# Nanobody mutations against a bacterial DUF2442 domain-containing protein

The target is a bacterial DUF2442 domain-containing protein: MLLEVKSAKYDKKYRIALCFNDGYEAMIDLENILMNESRSVFQPLRSQEYFKTFSVKFNTICWDNEADFAPEFLYDLAKNSSLRR

The starting nanobody, numbered sequentially like the target, is: EVKLVESGGGLVQPGGSLRLSCAASGSISSIYTMGWYRQTPGKQRDLVADITAVGRTNYGDSVKGRFTISRDNTKNTVYLQMNSLKPEDTAVYYCYGRDPFSQEYWGQGTQVTVSS

Modelled complex:
């Protein structure tokens, strides 16, 4: 089954609550990924005001500047819940 | 840039086995998902199997129980063991990779032919 983000809700800072098409729900935190990513398209996401403007498009979370994440990456990030307390 | 190189395709009798390999080279530290799609003439590419960097696998319904995907992260290589091959498995098999940011990479494809 190809994974898809069904819905997403901003929490705070760089944290987003996700629901996947298999019914799995989890909180993810993208801070470390964003602070270590050098590609220019992802630099605006370091601003929390811009970060929270995401929407669910193309079965994942996306920003107007065309930044997005692969759903299977988000899923595995969420499953590694030891990073989230 | 990422380069994917397939090997192991060929001609096999029904019921036989083949093992495909795909090695990634170049700026490969970003590849998260690796796997295989296949295509017959006139049809879209269909997922055969994929595997993520943490070992989570996904299989197409028609190959479950017959095909096994595995990955050696130290060699950046993905393997597809194809058992109990059927004429319906005849296709061009494309190695596939995707990074965490949805960038996709494709191999040139290798022909697998299962002839009775």

All structures and binding effects here are computed estimates that await experimental testing.

## Y32L and R98N

Checked in silico, Y32L with R98N looks like a major downgrade, leaving no reliable binding pose. In the starting binder, Y32 in CDR1 packs against the target's helical E72, F73 and D76 and hydrogen-bonds to D76, while R98 in CDR3 forms a salt bridge with E72. Leucine lacks a side-chain donor and asparagine lacks charge, so either loss could be responsible. Neither mutation is kept.

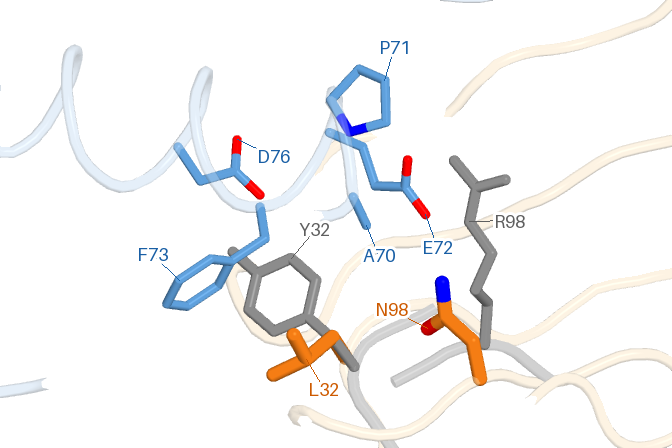
Y32L and R98N overlaid on the parent pose near target E72, F73 and D76, with old side chains gray, new ones orange and target residues blue. Dashes in these pictures mark polar contacts in a single prediction; the text goes by what most predictions agree on, which may be fewer bonds.

## F101L and S102I

When F101L and S102I are applied in CDR3, predicted binding weakens and the pose becomes uncertain. The parent's F101 lies against target I33, E37, R39, F42 and F69, and its S102 hydrogen-bonds to target D68 and the A70 backbone. The variant gives up an aromatic ring and a hydroxyl, both of which may matter. The parent sequence is unchanged.

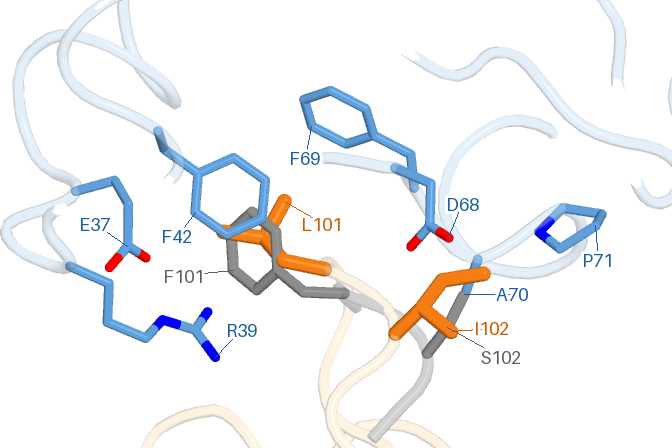
F101L and S102I beside target R39, F42, D68, F69 and A70.

## Y32W and D99E

With Y32W and D99E introduced, predicted affinity rises. The binder's W32 preserves the tyrosine's contacts, including the hydrogen bond to target D76, and also reaches target L83. Its E99, in CDR3, retains the salt bridge to target R39.

Elsewhere, binder T52 gains packing on D76, and binder S102 gains a backbone hydrogen bond to target D68 while losing its bond to A70. Binder F101 loses contact with target I33. The larger indole plausibly helps by covering more of the helical surface, although its effect is not isolated. Both mutations enter the parent sequence.

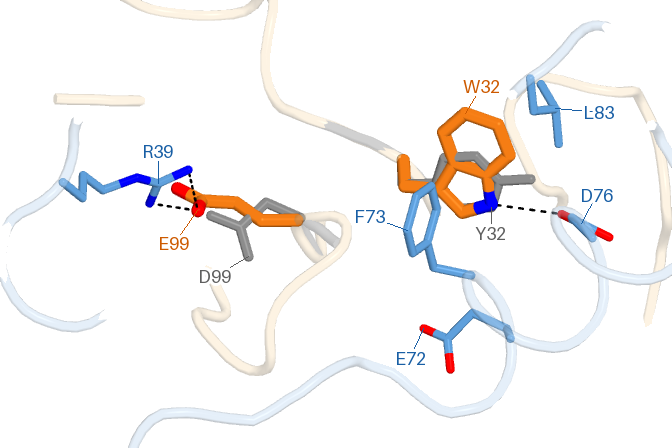
Y32W and D99E with target R39, E72, F73, D76 and L83.

## F101W

Checked in silico, F101W looks like a wash. Tryptophan packs against target E37, R39 and F42 as phenylalanine does, but no longer against F69. The site appears to accommodate the larger ring without benefiting in this background, and the parent sequence keeps F101.

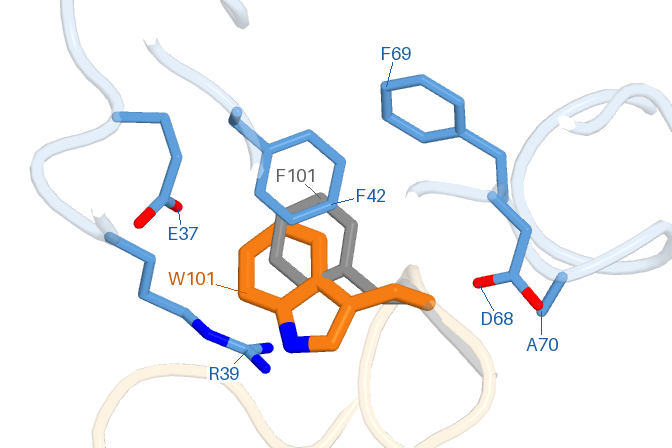
F101W among target E37, R39, F42 and F69.

## R56K

When R56K is applied, binding is expected to weaken sharply, and no dependable pose emerges. The binder's R56, in CDR2, forms a salt bridge with target D76, hydrogen-bonds to the E72 backbone and packs on Y75. Lysine preserves the charge but lacks the flat guanidinium group, which probably lets arginine engage these partners at once. R56 stays.

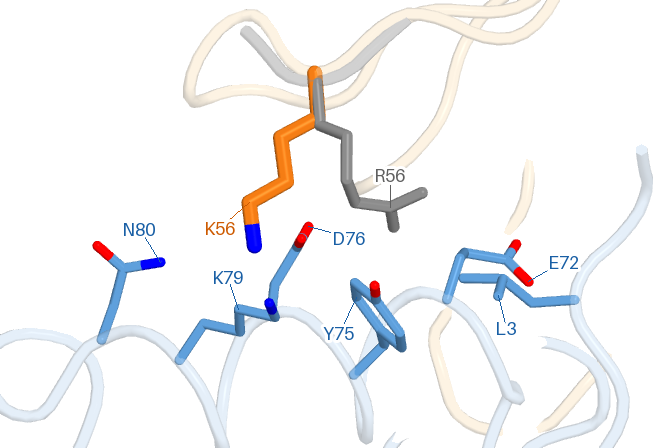
R56K superimposed on the parent pose near target E72, Y75 and D76.

## T52I

With T52I introduced, modelled affinity falls steeply and the binder cannot be placed with confidence. Its T52, also in CDR2, both packs against and hydrogen-bonds to target D76. Isoleucine replaces the hydroxyl with a larger hydrocarbon group, likely crowding the carboxylate and depriving it of a partner. The mutation is discarded.

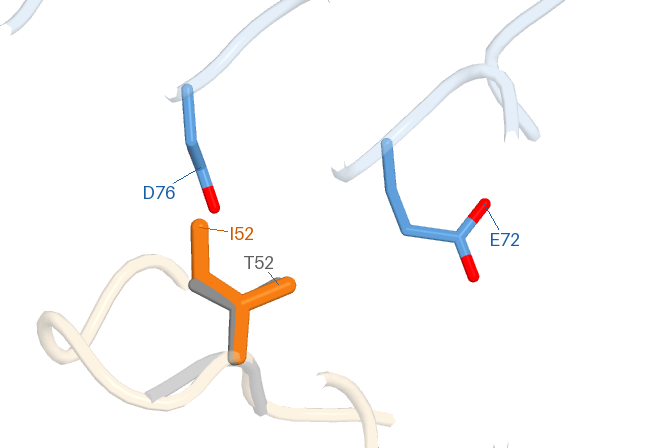
T52I laid onto the parent pose beside target E72 and D76.

## R56W

Checked in silico, R56W looks like a severe downgrade, with no trustworthy pose. Tryptophan could in principle pack on target Y75, but it cannot replace the salt bridge to D76. Taken with R56K, this suggests that the position needs both the charge and the hydrogen-bonding geometry of arginine, which is retained.

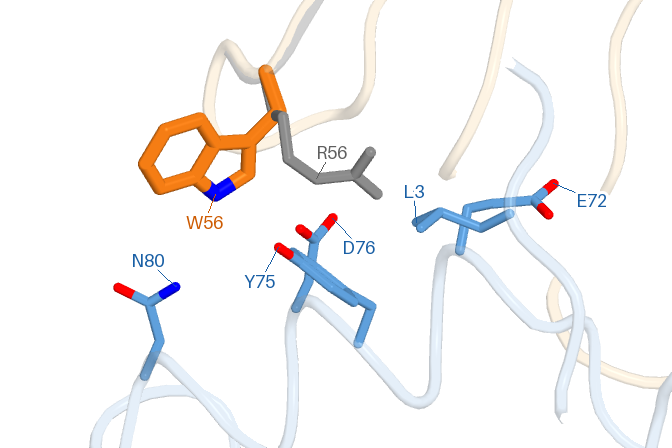
R56W overlaid on the parent pose near target E72, Y75 and D76.

## T33I and F101S

When T33I and F101S are applied, the predicted interaction weakens. At binder position 33, in CDR1, isoleucine still packs on target E72 but loses threonine's hydrogen bond. Serine at 101 only grazes target R39, F42 and the D68 to A70 loop, whereas phenylalanine packs against E37, R39, F42 and F69. Removing the ring is a plausible cause, though the lost hydrogen bond may contribute. Neither mutation is adopted.

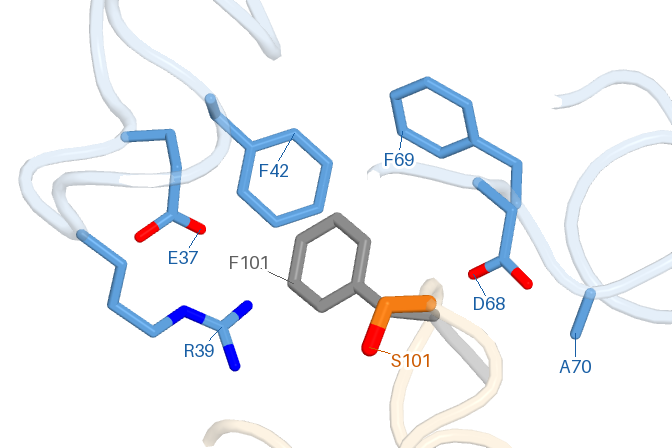
F101S with target E37, R39, F42, D68, F69 and A70.

## Y59Q and P100I

With Y59Q and P100I introduced, computed affinity increases. Binder position 59, in CDR2, has no persistent target contact before or after. In CDR3, I100 reproduces proline's backbone hydrogen bond with target A70 and its packing on F73. Meanwhile, binder T33 loses its hydrogen bond to target E72, and binder F101 stops packing on target E37 and F69.

These contacts do not explain the gain. Replacing proline may let the loop settle differently, but a contribution from Q59 cannot be excluded. Both mutations join the parent sequence.

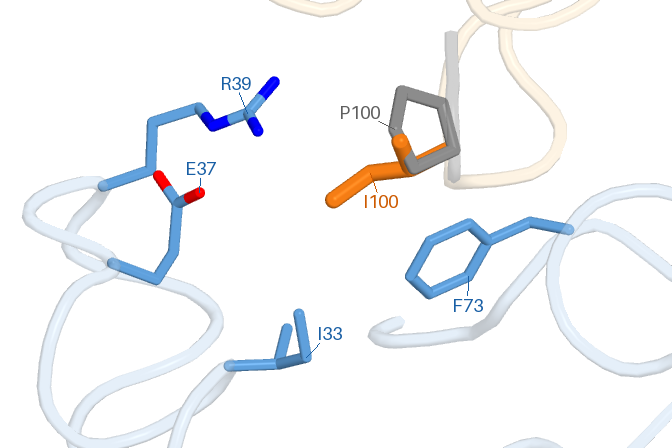
P100I near target I33, E37, R39 and F73.

## W32N and I100P

Checked in silico, W32N with I100P looks like a large step down. The binder's N32 only brushes target E72 and F73, losing tryptophan's packing on D76 and L83 and its hydrogen bond to D76. Binder V54 also loses contact with L83, although binder T33 regains its hydrogen bond to E72. The restored proline contacts target A70 and F73 as isoleucine does, so the missing indole is the likelier main cause. The parent sequence stands.

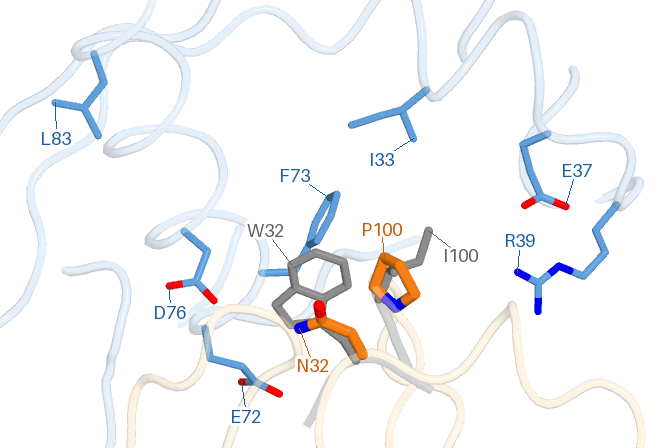
W32N and I100P with target E72, F73, D76 and L83.

## F101L

When F101L is applied alone, binding is predicted to weaken. In the current parent sequence, F101 packs on target R39, F42 and D68, whereas leucine reaches only R39 and F42. Hydrophobicity alone seems insufficient, perhaps because a flat ring fits better against the arginine and phenylalanine. The mutation is not kept.

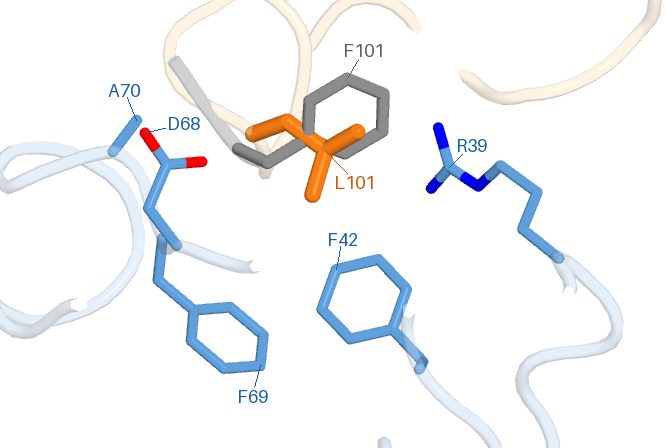
F101L beside target R39, F42 and D68.

## F101Y and S102H

With F101Y and S102H introduced, predicted affinity holds roughly steady. The binder's Y101 packs on target R39 and F42 but no longer on D68. Its H102 maintains serine's backbone and side-chain hydrogen bonds to D68 and adds packing there. Both mutations may be tolerated because they preserve a ring and a donor, or their effects may cancel. The parent sequence is retained.

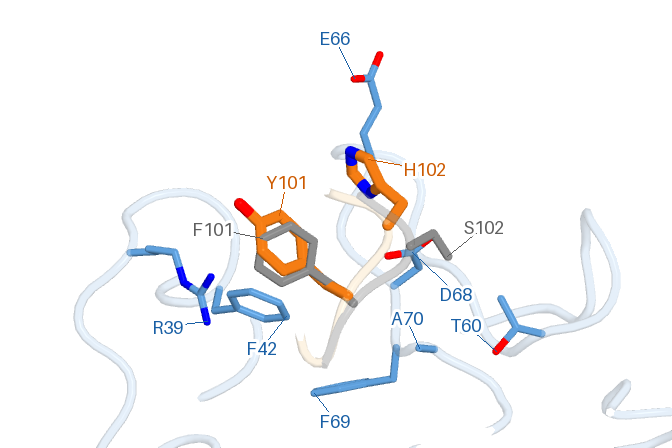
F101Y and S102H with target R39, F42 and D68.

## T52S and S102A

Checked in silico, T52S with S102A looks like a downgrade. The binder's S52 keeps the hydrogen bond to target D76 but loses threonine's packing, presumably for want of the methyl group. Its A102 holds target D68 through the backbone only. Binder F101 regains contact with target E37 and F69, which apparently does not compensate. Neither mutation is carried forward.

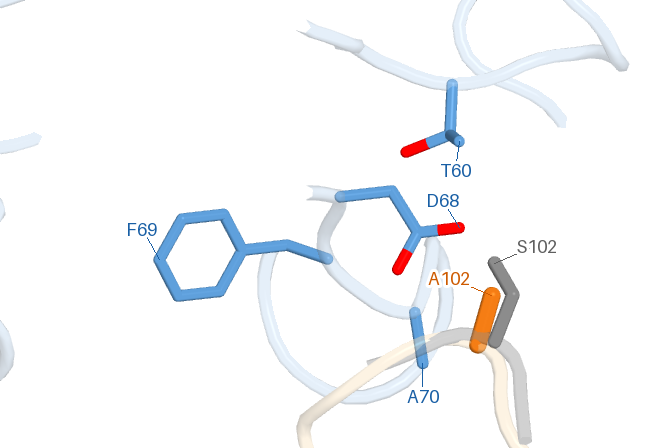
S102A, from the variant that also carries T52S, near target D68, F69 and A70.

## S102A

When S102A is applied by itself, the modelled interaction weakens. The backbone hydrogen bond to target D68 survives, but the side-chain bond disappears with the hydroxyl, supporting a role for a donor here. This mutation could account for the preceding decline, leaving the cost of T52S unresolved. S102 stays.

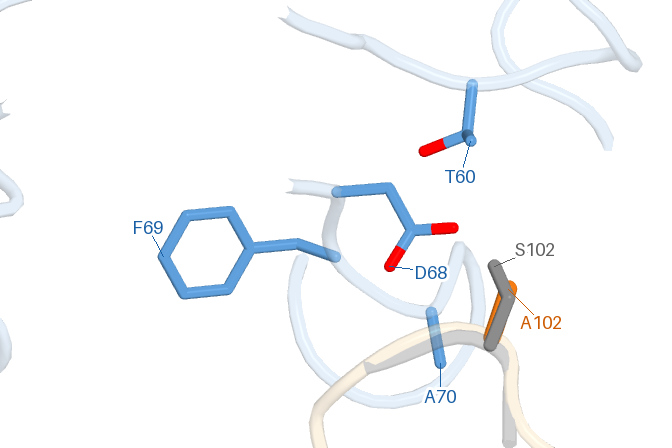
S102A alone beside target D68, F69 and A70.

## F101W in the Q59 and I100 background

With F101W introduced into the current parent sequence, predicted affinity rises. Tryptophan packs on target R39, F42 and D68, just as phenylalanine does, while binder E99 loses its salt bridge to R39. The contacts offer no clear explanation, although the indole may cover the same residues more fully. Because F101W is neutral before Y59Q and P100I, its benefit appears to depend on that background, possibly through the adjacent I100. W101 enters the parent sequence.

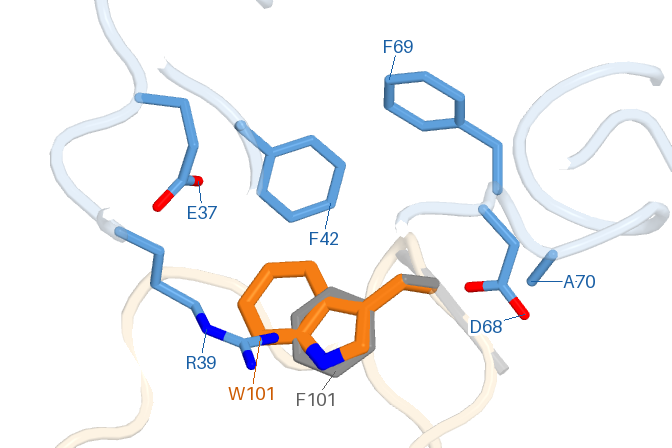
F101W with target R39, F42, D68, F69 and A70.

## T33R

Checked in silico, T33R looks like a major downgrade, and the model settles on no convincing pose. The parent's T33 makes only marginal contact with target E72. Arginine would complement that charge, but the long side chain may not fit where binder W32, R56 and R98 already surround E72. T33 is retained.

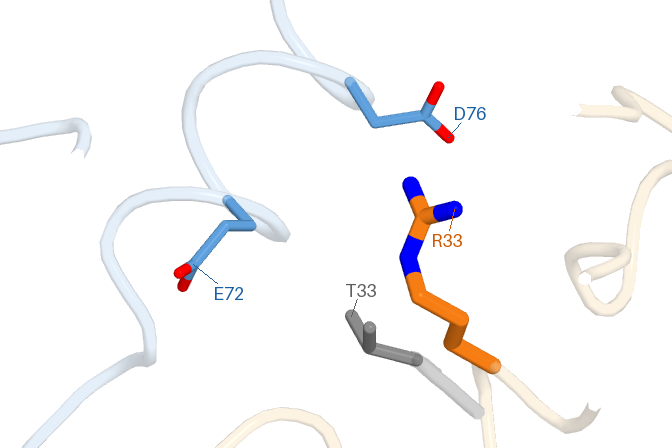
T33R near target E72 and D76.

## The resulting design and the target's preferences

The best design carries Y32W, Y59Q, D99E, P100I and F101W. It has a confidently modelled interface and is predicted to bind far better than the starting nanobody.

Its sequence is: EVKLVESGGGLVQPGGSLRLSCAASGSISSIWTMGWYRQTPGKQRDLVADITAVGRTNQGDSVKGRFTISRDNTKNTVYLQMNSLKPEDTAVYYCYGREIWSQEYWGQGTQVTVSS

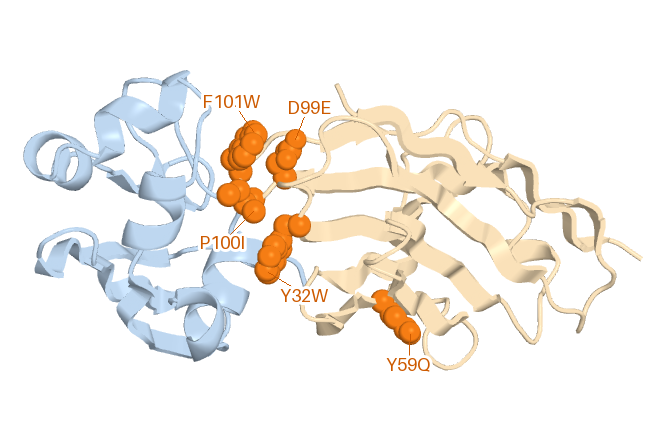
The final complex, with the target pale blue, the binder pale orange and side chains that differ from the start shown as orange spheres.

Along the target's helical E72, F73, Y75, D76 and L83, the predictions favor packing combined with well-placed donors. Binder position 32 suits a large aromatic that hydrogen-bonds to D76, with tryptophan also reaching L83. Position 52 suits a small hydroxyl-bearing residue, and position 56 favors arginine, both directed at D76. Binder R98 pairs with E72, though it is never varied alone. Binder V54, on D76 and L83, and N58, bonded to the target's M1 backbone, are untested.

At the patch formed by target R39, F42 and the D68 to A70 loop, the predictions favor an aromatic at binder position 101, preferably tryptophan once Q59 and I100 are present. Position 102 suits a side-chain donor to D68, such as serine or possibly histidine. Position 100 supplies a backbone hydrogen bond to A70 and nonpolar packing on F73. The salt bridge from position 99 to R39 appears dispensable.

The predictions argue against small or aliphatic residues at 32 and 101, lysine or tryptophan at 56, isoleucine at 52, alanine at 102 and arginine at 33. Positive charge alone does not appear to satisfy this acidic surface, and the favored side chains also match it in size and hydrogen-bonding geometry.